Shaping a nanobody against adenosylcobinamide kinase

Our starting design is a nanobody that sits across the helices and loops of an actinomycete adenosylcobinamide kinase, using all three CDRs and some framework.

The target: MSIYFVAGGARSGKSRKGEELALTLSGASKPIFIATAEAVDDEMTKRIQKHQNDRGDAFSLVEEPKNLSKALKEIDTHATVLVDCLTLWLSNNMMGEGSDSNESVIAAARARKGATIFISNEVGEGIVPMHPVSREFRDLSGIMNQQFAQAAEKVYFMKFGIAQELK

The starting nanobody: QVQLQESGGGLVQPGGSLRLSCAASGRTISTYYASWFRQAPGKEREFVATASKSGGRTFYADSVQGRFTVSRDNAKNTVYLQMNSLKPEDTAVYYCAISRMPIITSENSYWGQGTQVTVSS

Folding the sequences together gives this model.
């Protein structure tokens, strides 16, 4: 079973890289795109629609902002899955009422036969002054990125649309 | 198209209380972290408080801990800041901000225009 981890900053090309990987690994089968963004406003709706339009009919969409481990367990174990993104999933869970965890998501991905590709933001550069909630999020995001990168077979860091293979 | 409108500022004596409100329009804010910041003349804008998306967790700057309470009513699309035991040092323009992330960036945040709070004898 294969786990891929793709990280980078805003507009780094990480979503495109994740989509390319998913299509390659899925071959003739249709991969599944799990969107963790909550589609509750016009701008977020437009982003989801833009991703859908850019993908055409190449992906099946699943919207799951919070319960990634459950979603991964319920999806066809052989399907290739792209998760975009862990950073929003963390935001949706860590400070609210979510019960999902890094460990449970990794375990669910390991149990699958098909590939699972996780996209994450590299936070830490250009952020506003550290206050308690930002400090907690930065620390948890760093731990999350380490855990998913350690679990992954391949790790890519995206800069300027170029992939650097770290593992 | 998100608009945030703060209200409830004003002049108050030391030891007094004020309740600020931040009404959001053009977007449901239940999926955003809601924060208060303040800026005194000649100083950098500083963090005051944040409420998690549900309001179940709250975070405060050390300088206001125990005196200020942030809350939200997602059904009314409104965020509140209850300010008690006010000190002259609390004098500032108070800004409401929302972001999908606990880390505020220009791409992920929307700001109100601010409301003046003045604590003076």
């Amino acid at each position: 079973m294969s786990i891929y981890f793709v990280a980078g900053g805003a507009r780094s090309g990480k979503s495109r890289k994740g989509e390319e990987l998913a299509l390659t690994l899925s071959g003739a089968s249709k991969p599944i795109f799990i969107a963790t963004a909550e589609a509750v406003d016009d701008e977020m709706t437009k982003r989801i629609q833009k991703h859908q339009n850019d993908r055409g009919d190449a992906f099946s969409l699943v919207e799951e902002p919070k319960n990634l481990s459950k979603a991964l367990k319920e999806i066809d174990t052989h399907a290739t899955v792209l998760v975009d993104c862990l950073t929003l999933w963390l935001s949706n869970n860590m400070m609210g009422e979510g019960s999902d965890s890094n460990e449970s998501v990794i375990a669910a991905a390991r149990a699958r036969k098909g590939a699972t590709i996780f996209i994450s933001n590299e936070v830490g550069e250009g952020i506003v002054p550290m206050h308690p909630v930002s400090r907690e999020f930065r620390d948890l995001s760093g731990i999350m990125n380490q855990q998913f990168a350690q679990a992954a077979e391949k790790v890519y860091f995206m800069k300027f649309g170029i992939a650097q293979e770290l593992k | 198209q998100v608009q945030l409108q703060e209200s409830g500022g004003g002049l108050v004596q030391p030891g007094g209380s004020l309740r600020l409100s931040c009404a959001a329009s053009g977007r449901t804010i239940s999926t955003y972290y809601a924060s208060w910041f303040r800026q005194a003349p000649g100083k950098e804008r500083e963090f005051v408080a944040t409420a998690s998306k549900s309001g179940g967790r709250t975070f405060y700057a050390d300088s206001v801990q125990g005196r200020f309470t942030v809350s939200r009513d997602n059904a009314k699309n409104t965020v509140y800041l209850q300010m008690n035991s006010l000190k002259p040092e609390d004098t500032a323009v108070y800004y409401c901000a929302i972001s999908r992330m606990p880390i505020i960036t220009s791409e992920n945040s929307y700001w109100g225009q601010g409301t003046q709070v003045t604590v003076s004898s």

Numbering runs sequentially along each chain, with no antibody scheme. All structures and binding effects here are model predictions, and experiments might disagree.

The binder's CDR1 lies along the target's acidic loop around E38 and D41. CDR2 meets the target's S91 to E97 stretch and the helix carrying V133 and F137, which CDR3 also covers. The binder's framework residues F37 and F47 rest on target H131. This design is the current lead as we begin.

In the P102→L variant, the binder's predicted hold on the target is weaker. This CDR3 proline lies against target V133 and F137, and its backbone hydrogen-bonds to S134. Leucine yields no reliable pose. It is just as nonpolar, so the proline's compact, rigid ring may be what matters.

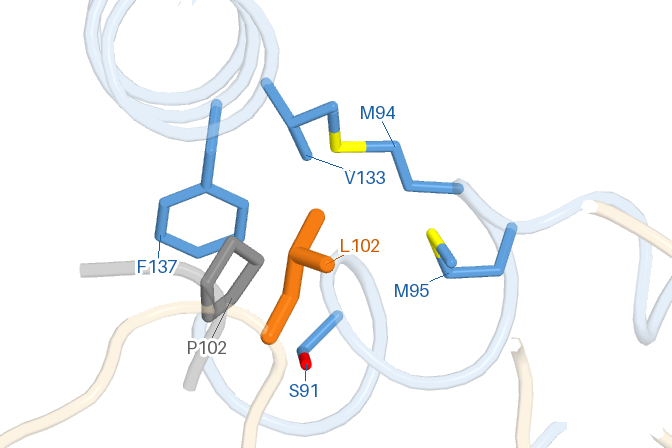
P102→L near target S91, M94, M95, V133 and F137, with the old side chain gray, the new one orange and the target blue. Here and below, any dashes link polar atoms that lie close in one sampled model; the text follows the consensus of the predictions, so the two can differ.

With Y33→D, predicted affinity is compromised. The CDR1 tyrosine hydrogen-bonds to the backbone of target S91, while the aspartate variant cannot be placed with confidence. Aspartate is probably too short for that job, and brings negative charge toward an already acidic surface.

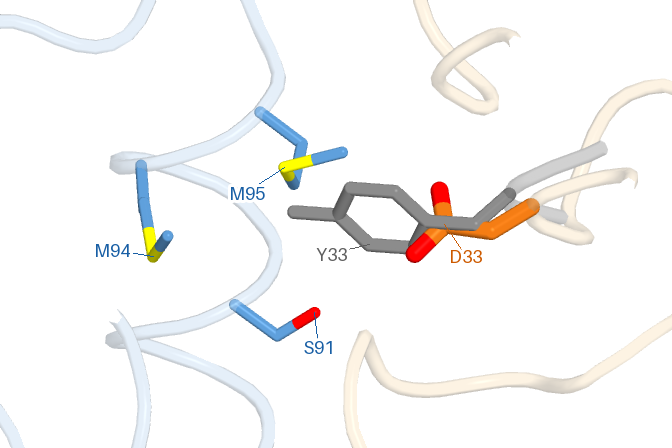
Y33→D beside target S91, M94 and M95.

There is reason to expect that K53→S makes binding weaker. From CDR2, the lysine reaches out to hydrogen-bond with target S91 and N92. Serine leaves the pose uncertain, and presumably lacks the reach to do the same.

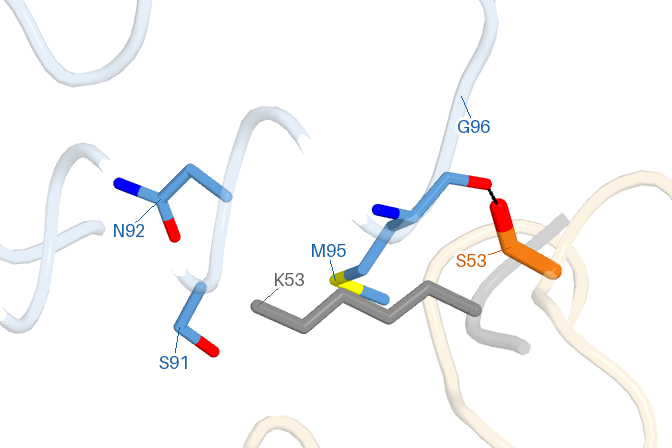
K53→S with target S91, N92, M95 and G96.

The R100→H + P102→R variant is predicted to lose affinity. In CDR3, the original arginine touches target M44 and bonds through its backbone to S91, while the proline covers V133 and F137. No dependable pose emerges. A charge on that nonpolar patch could be costly, but we cannot separate the two replacements.

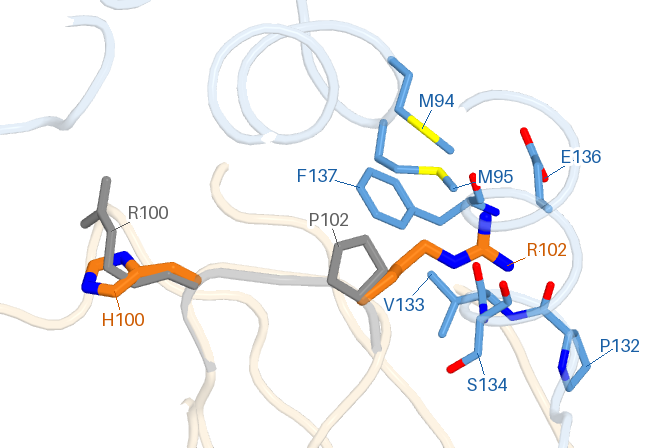
R100→H + P102→R laid onto the earlier pose, with target M94, M95, P132, V133, S134, E136 and F137.

T50→R + I103→L destabilizes the modelled complex. The CDR2 threonine sits against target V133, and the CDR3 isoleucine against S134 and F137. The variant's placement is unclear. Arginine may crowd the valine, or leucine's different branching may fit poorly, or both.

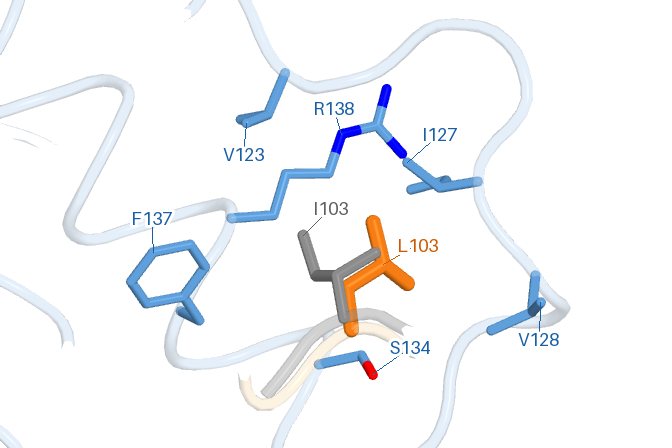
I103→L in the variant laid onto the earlier pose, near target V123, I127, V128, S134, F137 and R138.

In the Y110→G variant, the computed hold is about unchanged. Neither residue at this CDR3 position keeps a steady contact with the target, so the ring seems to offer little to the interface. A salt bridge appears between binder R100 and target D41 without a clear benefit, and we keep the starting design.

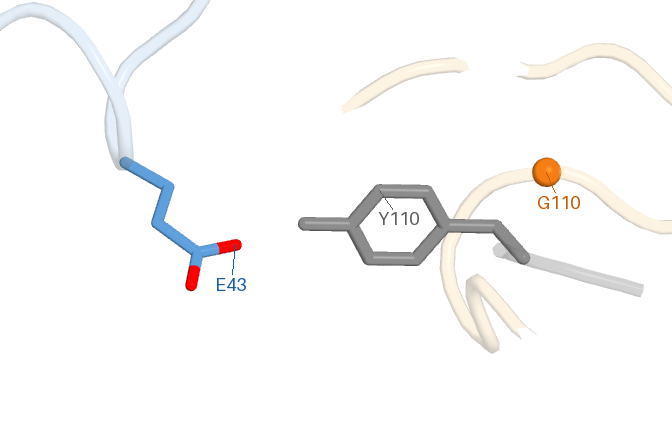
Y110→G with target E43.

For F59→R + R100→Y, expected affinity falls. The CDR2 phenylalanine covers target M95, P132 and V133, and the original arginine at 100 meets M44 and S91. The variant has no trustworthy pose. Trading an aromatic ring for a charge over nonpolar residues is a plausible cause, though the tyrosine may contribute.

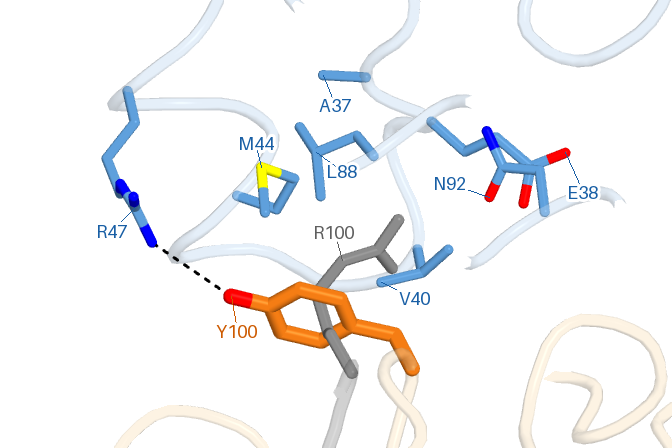
R100→Y among target A37, E38, V40, M44, R47, L88 and N92.

We can expect M101→N to weaken binding. This CDR3 methionine nestles against target T87, S91 and F137, and with asparagine the model settles on no convincing arrangement. A short, polar amide is probably a poor partner for the target's aromatic ring.

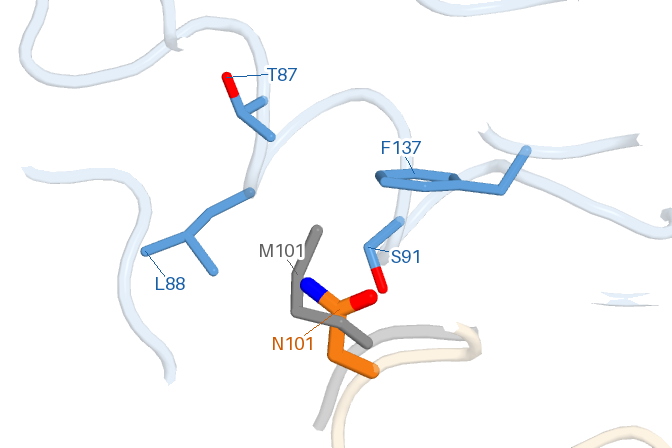
M101→N facing target T87, L88, S91 and F137.

The T31→D + R100→K variant is predicted to keep roughly the affinity of the current lead. In CDR1, a threonine that touches target E38 and V40 becomes an aspartate close to the like charge of E38. The lysine gives up arginine's contact with target M44, keeps the backbone bond to S91 and forms a salt bridge with E38. Repulsion and attraction may cancel, and neither replacement is kept.

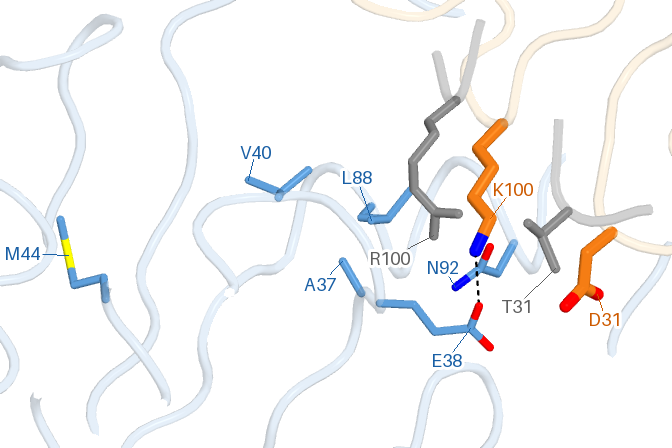
T31→D + R100→K with target A37, E38, V40, M44, L88 and N92.

I104→L leaves the modelled complex about as stable as before. The CDR3 isoleucine has no lasting contact with the target, and leucine merely grazes target H131. A side chain of the same size apparently changes little here, so the current lead stays.

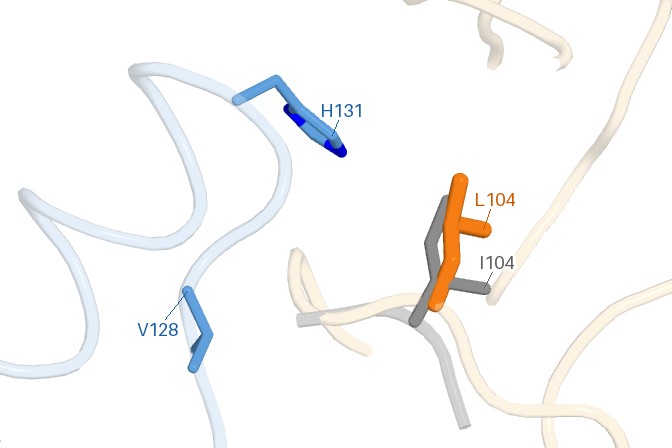
I104→L near target V128 and H131.

In the I104→F variant, the predicted hold is stronger. Phenylalanine also only brushes target H131. Elsewhere, binder R100 gains a salt bridge with target D41, binder F59 loses target P132, and binder I103 loses target S134. An aromatic ring may suit the histidine better than leucine does, but these contacts do not really explain the gain. This variant becomes the current lead.

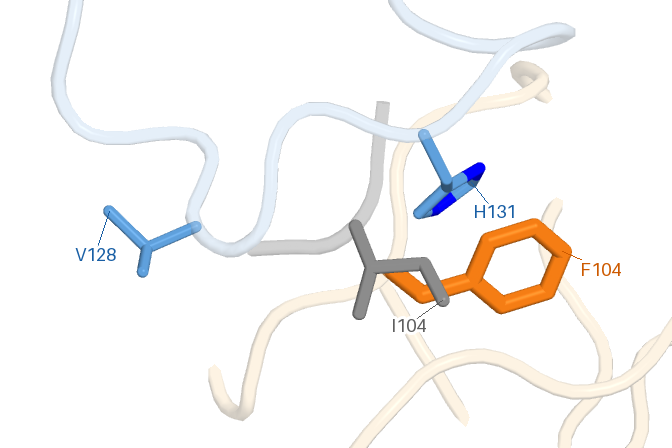
I104→F near target V128 and H131.

With F59→W + R100→I, computed affinity improves. Tryptophan keeps the phenylalanine's contacts with target M95 and V133, recovers P132, and both touches and hydrogen-bonds to E136. Its broad ring and NH seem suited to a nonpolar patch with an acidic edge. Isoleucine gives up arginine's salt bridge with target D41 and its contact with M44, but meets V40 and retains the backbone bond to S91. Binder Y32 also settles against target V40. We cannot credit either replacement alone, and both enter the current lead.

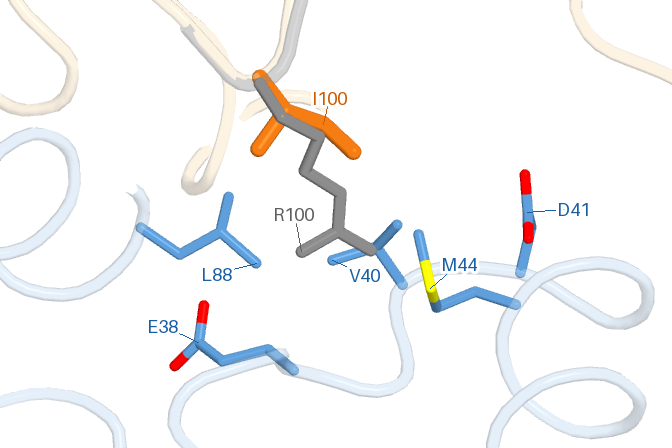
R100→I with target E38, V40, D41, M44 and L88.

There is reason to expect that M101→L strengthens binding. In the current lead, the methionine touches target L88 and F137, whereas leucine touches only F137. So extra contact is not the explanation. Leucine stays nonpolar, unlike asparagine, and is less flexible than methionine, so it may cost less to hold in place. We carry it forward.

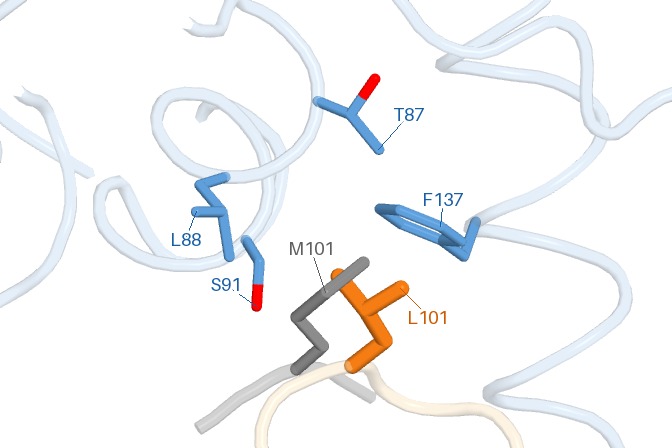
M101→L facing target T87, L88, S91 and F137.

The Y33→M variant is predicted to lose a great deal of affinity. The tyrosine lies against target S91 and hydrogen-bonds to its backbone, while methionine touches M95 instead. CDR2 changes too: binder S52 shifts from target M94 to M95, binder S54 loses M94, and binder K53 loses the salt bridge it has with target E38 in the current lead. Taken with the aspartate result, this suggests that the tyrosine's ring and hydroxyl anchor the binder and help position the neighbouring loop.

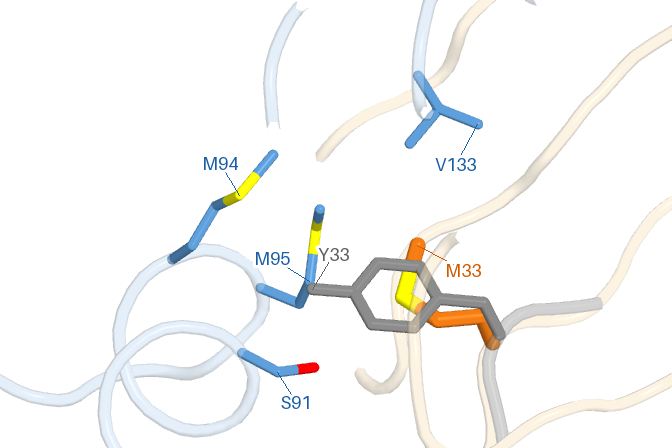
Y33→M with target S91, M94, M95 and V133.

L101→F destabilizes the predicted complex. Where leucine meets only target F137, phenylalanine meets T87, L88 and S91 as well, yet binder K53 loses its salt bridge with target E38. The ring may be too bulky to fit without disturbing its neighbours. Touching more of the target does not necessarily help.

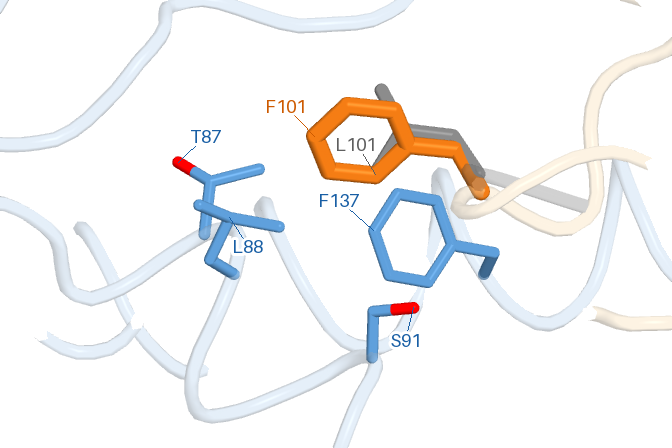
L101→F facing target T87, L88, S91 and F137.

In the S54→I variant, the modelled hold is weaker. In the current lead this CDR2 serine rests against target M94. Isoleucine loses that contact and only skims target K66, and binder S52 comes away from M94 too. A larger, branched side chain may keep the loop from sitting close.

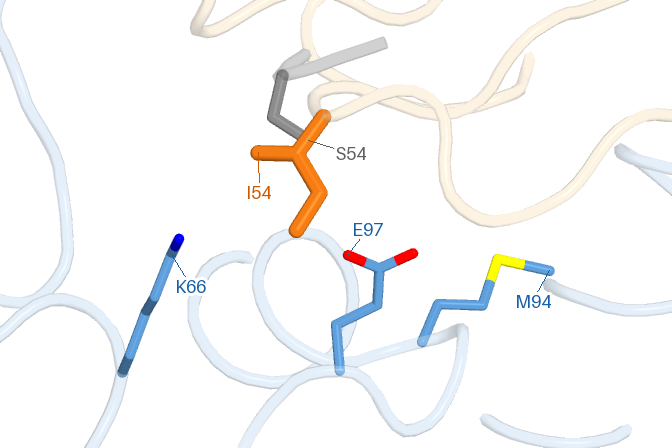
S54→I near target K66, M94 and E97.

The best design overall therefore carries F59→W + R100→I + M101→L + I104→F. Its predicted binding is far better than that of the starting design, although confidence in the modelled interface is only moderate.

Its sequence: QVQLQESGGGLVQPGGSLRLSCAASGRTISTYYASWFRQAPGKEREFVATASKSGGRTWYADSVQGRFTVSRDNAKNTVYLQMNSLKPEDTAVYYCAISILPIFTSENSYWGQGTQVTVSS

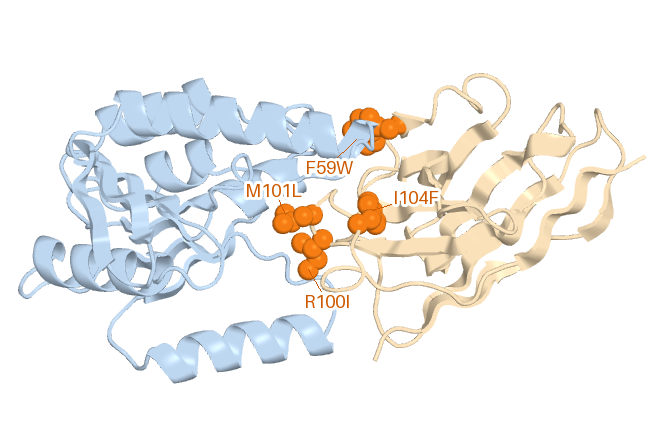
The whole final complex, with the target pale blue, the binder pale orange and the side chains that differ from the start as orange spheres.

So what does this target want? The predictions favor close nonpolar cover for its V133 and F137 helix. On the binder, that means proline at 102 and a medium-sized nonpolar residue at 101, where leucine does better than methionine, and both asparagine and phenylalanine fare poorly. Binder T50 and I103 share this surface, and replacing them together is unfavorable. Tryptophan at binder 59, spanning target M95, P132 and V133 and bonding to E136, is favored as a pair with isoleucine at 100, whose backbone holds target S91.

Around target S91 and N92, the predictions favor polar groups with reach: tyrosine at binder 33 and lysine at 53, which can also pair with target E38. Beside target M94, a small serine suits binder 54. Near target H131, which the framework phenylalanines cover, phenylalanine is preferred at binder 104 for reasons that remain unclear, while the ring at 110 appears dispensable.

What the predictions discourage is giving up the binder's Y33, K53 or P102, and adding bulk at 54 or 101. Arginine over the target's nonpolar helix surface also looks risky, though it appears only in paired replacements.